# A nanobody against a PemK/MazF family toxin

Target, a toxin from a bacterial type II toxin-antitoxin system: MLQVRRGDIFNVNFGTRAGHEQEGLRPAIVVQSDFHCDLATLWVIPTSTRAHPDVDYHVPVTIQGQRALALIEQLTMIQRPRIKPENYLGHLTTEEMEEISDMMRIFGGLDPHYGLRF

Starting nanobody (VHH): QVQLQESGGGLVQAGGSLRLSCAASGSDFSIFNYGWYRQAPGKQRELLASITTQGDTLYADSVKDRFTISRDNAKNTVYLQINSLKPEDTAVYYCNSRLFRLGKPTERYWGQGTQVTVSS

This is the structural model for those sequences.
């Protein structure tokens, strides 16, 4: 079994998707807890290089020297066999993962004060 | 085309160590990710370790803390240090290179392998 950790990046085939979901072969960021990364399924956030409106839930990341956006609103589950060791692309920095974690908390409604700005 | 040549295998006693080398030629070494695999007779090929262009590493649970992958871009070479060897580590060890580009299929190339034999 591979030692997959939160913040690892894999090139994942998302297949055909409807609407605004990401499809095809995309780098994806593992966001599942390290204590639960041996499950048959994993939570991942796909990335995109395409231009999007400037929104706070698209977090800038760098993948093997290339700029991309982590699409927090497209957090999804994949079956663990979709993670192939030959598709390992590295690990995000601590700073990048802190920003992703903060936005996951906000987007998931786990920050009750986010909407109470001055 | 990328050409990969493994070396450094051989016969070693249990508890010993080897350093495997994978020399790459035929294109720019620095833009490839690399991995080490092994295959014992009658078994499926298994990943042991991967290293990215930026030096991030991924290991199989079975070899964690005993094996170390590294790369030297100046020498166009990937290494696998294999320590505390056990008879169960006996296999042919393969080097693999992978070219990642956003939105494109990963290109993969294999070496011919090097035999590691661990005696008790």

Residues are numbered sequentially along each chain, not by an antibody scheme. The site spans the target's N-terminus, strand residues such as P27 and Q66, and a loop running into a strand from P85 to H91. The binder meets it mainly through CDR2 and CDR3, with help from CDR1 and the framework. All structures and changes in binding described here are computed, not measured.

## The loops around target P85 to H91

The first mutant is N33Q+T52G. In the starting binder, N33 of CDR1 hydrogen-bonds to target Q64, and T52 of CDR2 packs against target Y88 and L89. Predicted affinity falls sharply, and the complex cannot be modelled reliably. Glycine leaves no side chain to pack, and the longer glutamine may misplace its amide.

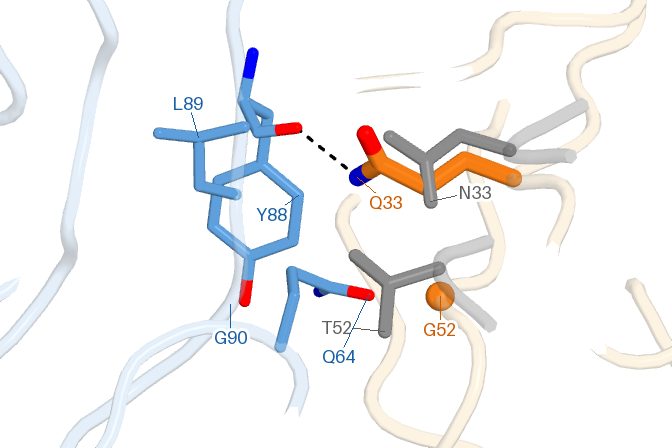
N33Q+T52G near target Q64, Y88 and L89, with old side chains gray, new ones orange and target residues blue. Only one of the repeated predictions is pictured each time, with dashes for its possible hydrogen bonds; the text goes by what most predictions agree on, which may be fewer bonds.

S50K+R108F replaces a CDR2 serine that grazes target P85 and Y88, and a CDR3 arginine that forms a salt bridge with target E86. The modelled interaction gets much weaker, with no dependable pose. Lysine may be too long for its space, and phenylalanine cannot pair with an acid.

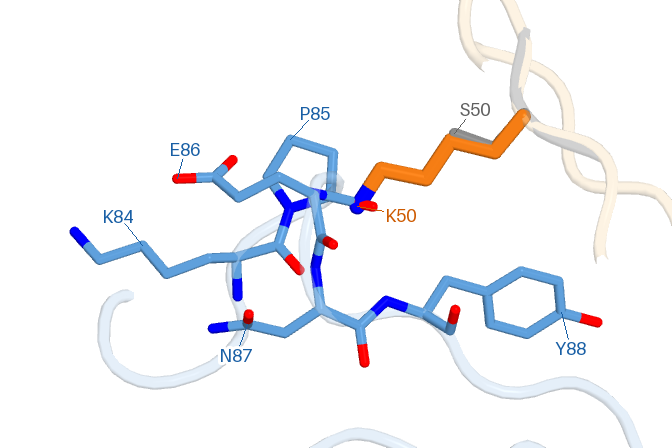
S50K, overlaid on the earlier design's pose, beside target P85 and Y88.

Next comes D56S+K104I. Binder D56, in CDR2, lies against target Y88 and G90 and hydrogen-bonds to the H91 backbone, while K104, in CDR3, only brushes target N11 and L25. Predicted affinity falls. The pose is uncertain, but the shorter serine may not reach the aspartate's partners.

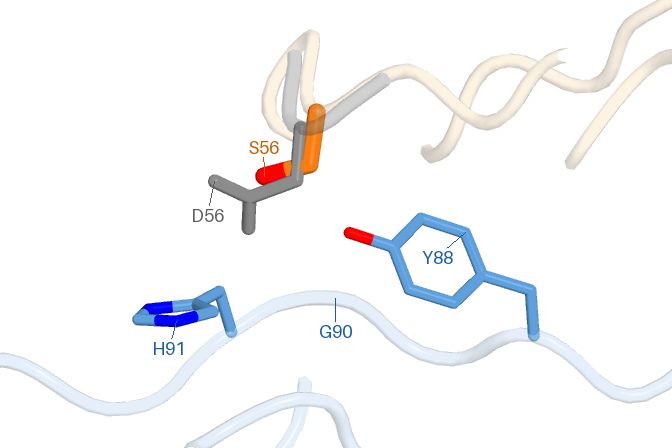
D56S beside target Y88, G90 and H91.

T52L+L102I changes the threonine on target Y88 and L89, and a CDR3 leucine resting on target P27 and Q66. The modelled interaction gets stronger, so both mutations are carried forward. L52 keeps the threonine's partners. I102 adds packing on target T49 and a backbone hydrogen bond to Q66, and binder F100 gains contacts with target I63 and Q66. Binder D56, L58 and D61 give up some contact with target Y88, F10 and M1, respectively. A better-seated CDR3 and a more hydrophobic side chain at 52 could each contribute.

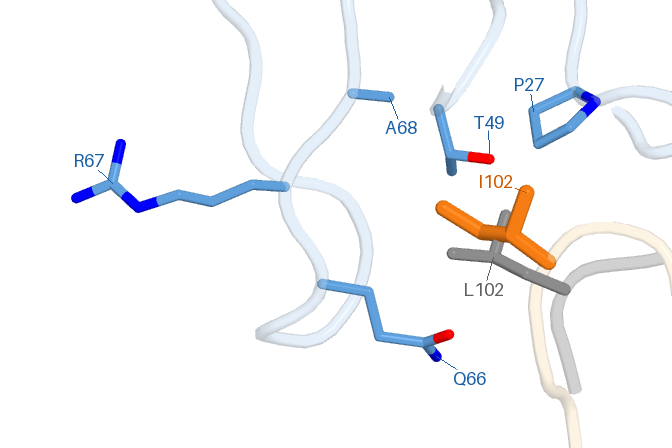
L102I among target P27, T49 and Q66.

## Hydrophobic contacts in CDR3 and CDR2

In D56N+F100Y, the binder's aspartate that bonds to the target H91 backbone becomes an amide. Its phenylalanine, set among target N11, P27, I63, Q66 and L89, gains a hydroxyl. Predicted affinity drops steeply, and no convincing pose emerges. The hydroxyl may be hard to accommodate in this partly nonpolar patch, or the lost charge may matter.

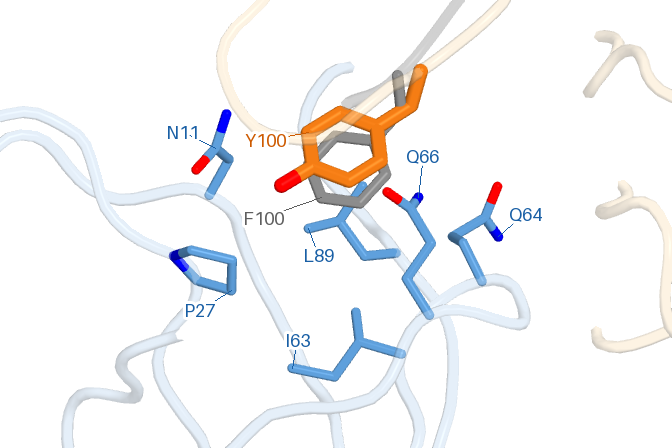
F100Y among target N11, P27, I63, Q66 and L89.

R101Y+I102H alters adjacent CDR3 residues: R101 hardly meets target Q66, whereas I102 packs on target P27, T49 and Q66. The result is a far weaker modelled interaction and an unresolved pose. A flat, polar histidine is probably a poor substitute for branched isoleucine here.

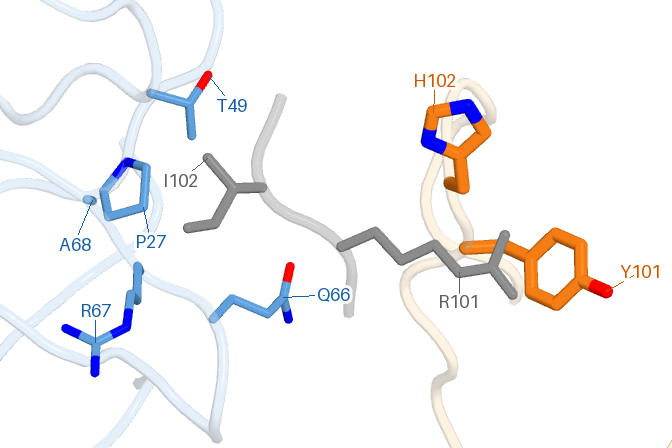
R101Y+I102H, overlaid on the earlier design's pose, near target P27, T49 and Q66.

L52W+L58Y puts aromatic rings in place of CDR2 leucines, L52 on target Y88 and L89, and L58 on target L2, P85 and Y88. Predicted affinity falls a long way. The binder cannot be placed with confidence, perhaps because the rings crowd the space around target Y88.

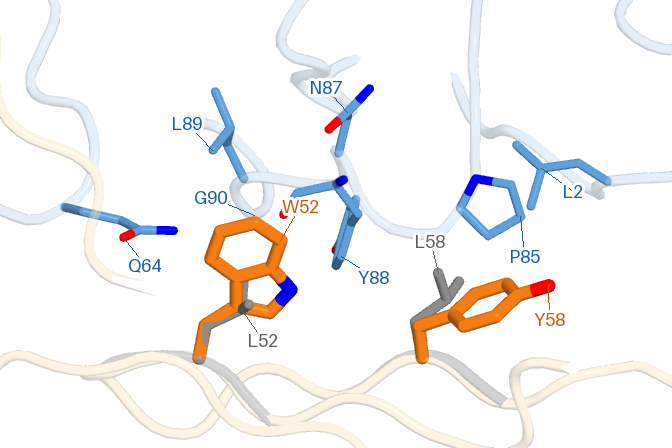
L52W+L58Y, overlaid on the earlier design's pose, around target L2, P85, Y88 and L89.

## The rim of the site

G103D+R108K changes a CDR3 glycine that skims target L25, along with binder R108, which in the best design so far hydrogen-bonds to target N87. Predicted affinity rises, and the pair is kept. D103 forms a hydrogen bond to target T49, while K108 holds no steady contact. The new bond is a plausible source of the gain, though neither mutation is tested alone. Arginine at 108 appears dispensable in this setting.

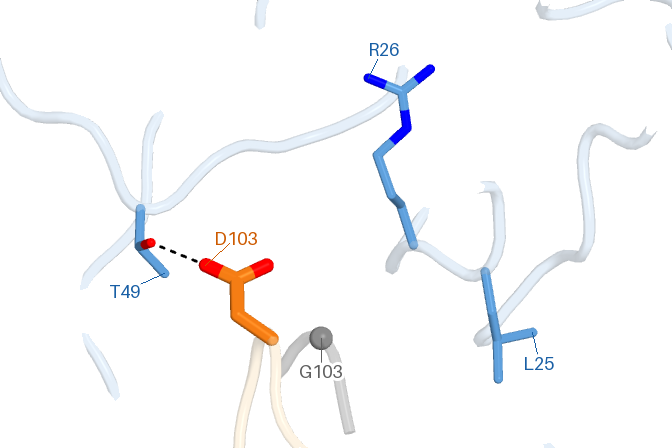
G103D near target L25, R26 and T49.

With N33Y+R101F, rings replace the binder asparagine bonded to target Q64 and the arginine that just reaches target Q66. The modelled interaction weakens greatly. Y33 loses the hydrogen bond and only grazes target Q64, Y88 and L89, and F101 makes little contact. Binder I102 also comes off target P27. The added bulk seems to disturb existing contacts while offering little packing of its own.

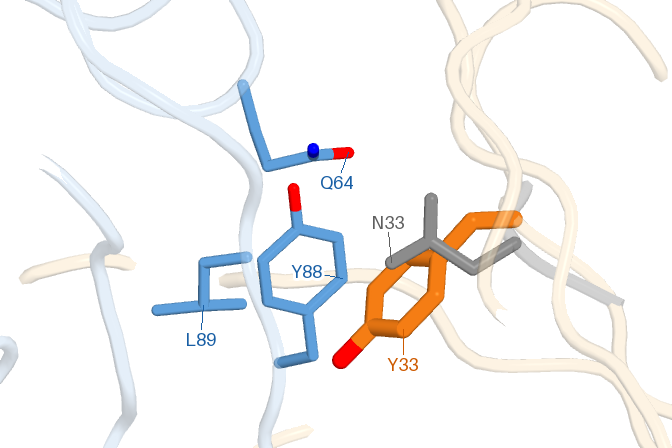
N33Y beside target Q64, Y88 and L89.

L58R+R101I swaps the binder leucine on target L2, P85 and Y88 for arginine, and the arginine at the edge of target Q66 for isoleucine. The modelled interaction strengthens, making this the best design so far. R58 still packs on target Y88, but now forms a salt bridge with D8 and a hydrogen bond to the Q3 backbone. Binder D56 gains packing and a hydrogen bond with target Y88, and R98 settles against target E86. I101 remains peripheral, so the likelier explanation is that arginine at 58 serves both the ring and the polar groups beyond it.

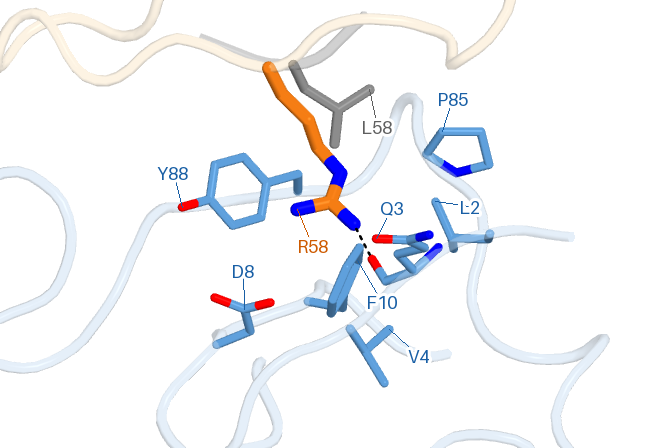
L58R among target Q3, D8 and Y88.

## Facing target Q66 and L89

R98K+F100T changes binder R98, which packs on target E86, and F100, which now contacts target P27, I63, Q64 and L89 and hydrogen-bonds through its backbone to Q66. Predicted affinity declines. T100 keeps the backbone bond and L89 but loses the other packing. New hydrogen bonds appear, from binder K98, D103 and T106 to the target's E86 backbone, T49 backbone and N11, respectively. They apparently do not make up for the ring's broad contact.

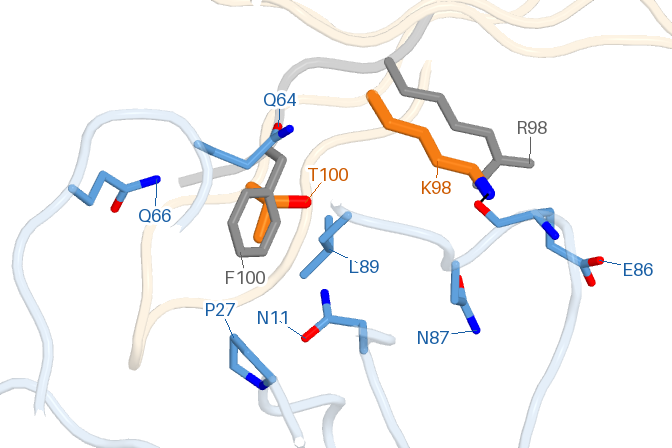
R98K+F100T near target P27, Q66, E86 and L89.

The mutant L52S+I101P replaces the binder leucine on target Y88 and L89 and the isoleucine that lightly touches target Q66. The modelled interaction becomes much weaker, without a trustworthy pose. Serine offers little nonpolar surface, and proline could distort the backbone between binder F100 and I102.

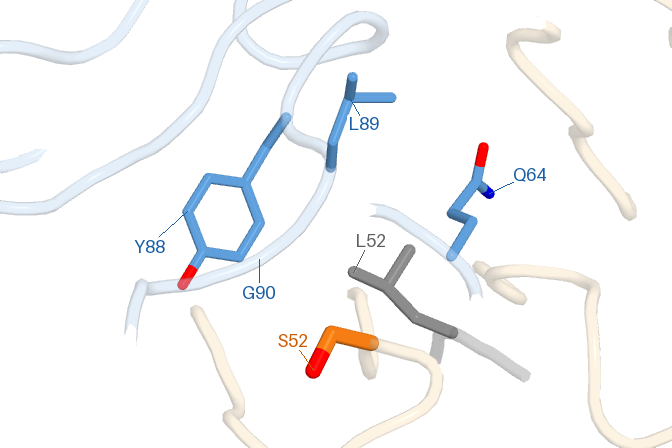
L52S beside target Y88 and L89.

F100V+I102G shrinks both CDR3 side chains that pack on target P27, at residues whose backbones bond to Q66. There is a large fall in predicted affinity, and the binding geometry is left undefined. Reduced packing and a more flexible loop are likely causes.

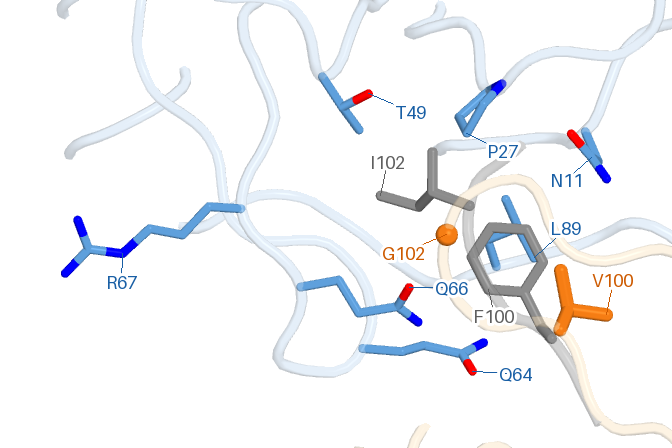
F100V+I102G, overlaid on the earlier design's pose, near target P27, T49, Q66 and L89.

F100N+I101F moves the binder's aromatic ring one position along, from the patch at target P27, I63 and L89 to a spot that scarcely contacts target Q66. Predicted affinity is far lower, and no reliable pose is found. Neighbouring side chains often point in different directions, so F101 probably cannot cover the surface that the small, polar N100 leaves bare.

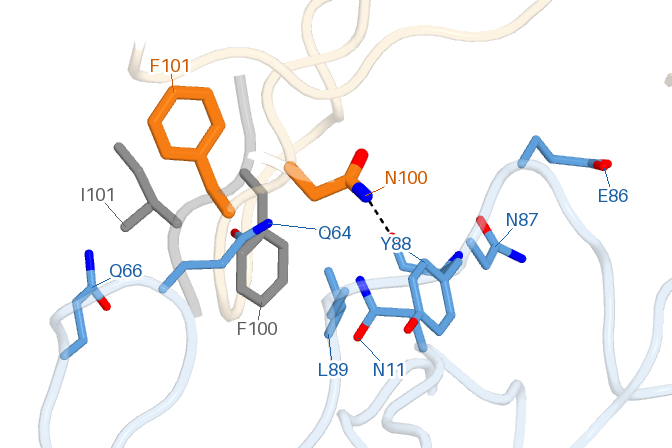
F100N+I101F near target Q64, Q66 and L89.

## CDR2 around target Y88

L52F+R58K changes binder L52, on target Y88 and L89, and R58, which engages target Q3, D8 and Y88. The modelled interaction gets much weaker. Both new side chains pack only on Y88, and binder D56 stops packing there. Lysine keeps the positive charge but not the salt bridge, suggesting that arginine's reach and broad guanidinium group matter. The lost L89 contact may add to the cost.

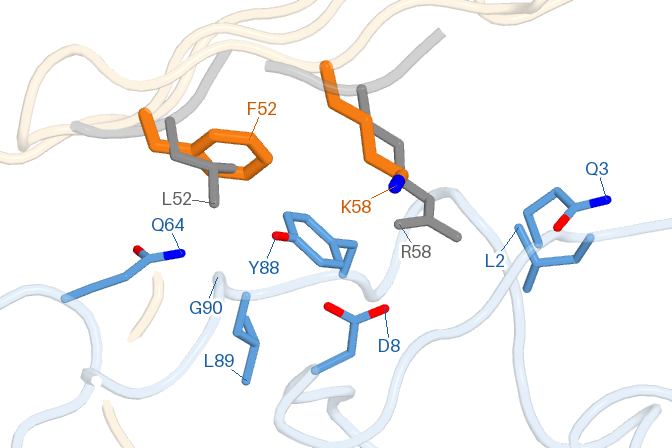
L52F+R58K near target Q3, D8, Y88 and L89.

L52H+R58Y replaces the same leucine on target Y88 and L89 and the same arginine paired with target D8. Predicted affinity drops markedly. H52 packs on target Y88 and hydrogen-bonds to its backbone but loses L89. Y58 lies against target L2 and P85, giving up Q3, D8 and Y88. The new contacts seem a poor exchange for the salt bridge and leucine packing.

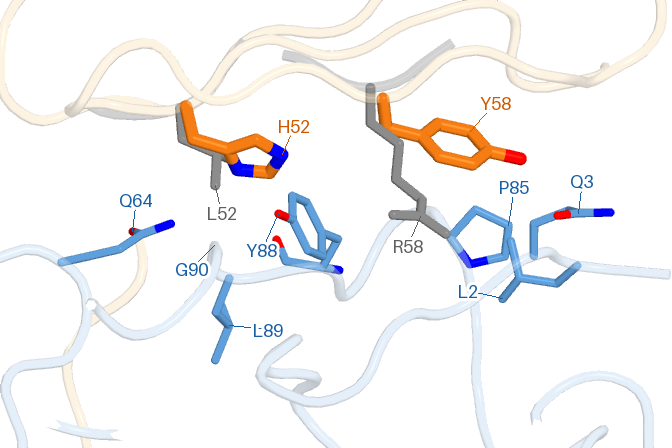
L52H+R58Y near target L2, P85 and Y88.

## What the target wants

The best design overall carries T52L+L58R+R101I+L102I+G103D+R108K. Its predicted affinity is far above that of the start, and its modelled interface is moderately confident.

Final nanobody: QVQLQESGGGLVQAGGSLRLSCAASGSDFSIFNYGWYRQAPGKQRELLASILTQGDTRYADSVKDRFTISRDNAKNTVYLQINSLKPEDTAVYYCNSRLFIIDKPTEKYWGQGTQVTVSS

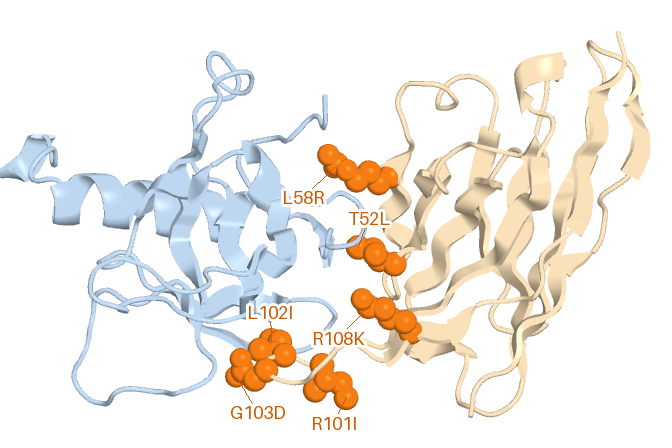
The final complex, with the target pale blue, the binder pale orange and side chains that differ from the start as orange spheres.

Because mutations come in pairs, preferences at single positions are inferences. In CDR2, the predictions favor leucine at 52 against target Y88 and L89, aspartate at 56 beside Y88, and arginine at 58 reaching D8 and the Q3 backbone. In CDR3, they favor phenylalanine at 100 and isoleucine at 102, which pack around target P27 and bond through their backbones to Q66, with aspartate at 103 bonding to T49. Binder N33, L47 and R98 support these through target Q64, P85 and E86, while positions 101 and 108 contribute little direct contact.

The predictions argue against rings or very small residues at 52, lysine or tyrosine at 58, larger residues at 33, and replacing F100, even with tyrosine. Mutants with histidine or glycine at 102, or an aromatic or proline at 101, also fare poorly. Above all, they favor polar contacts that add to the nonpolar packing over ones that replace it.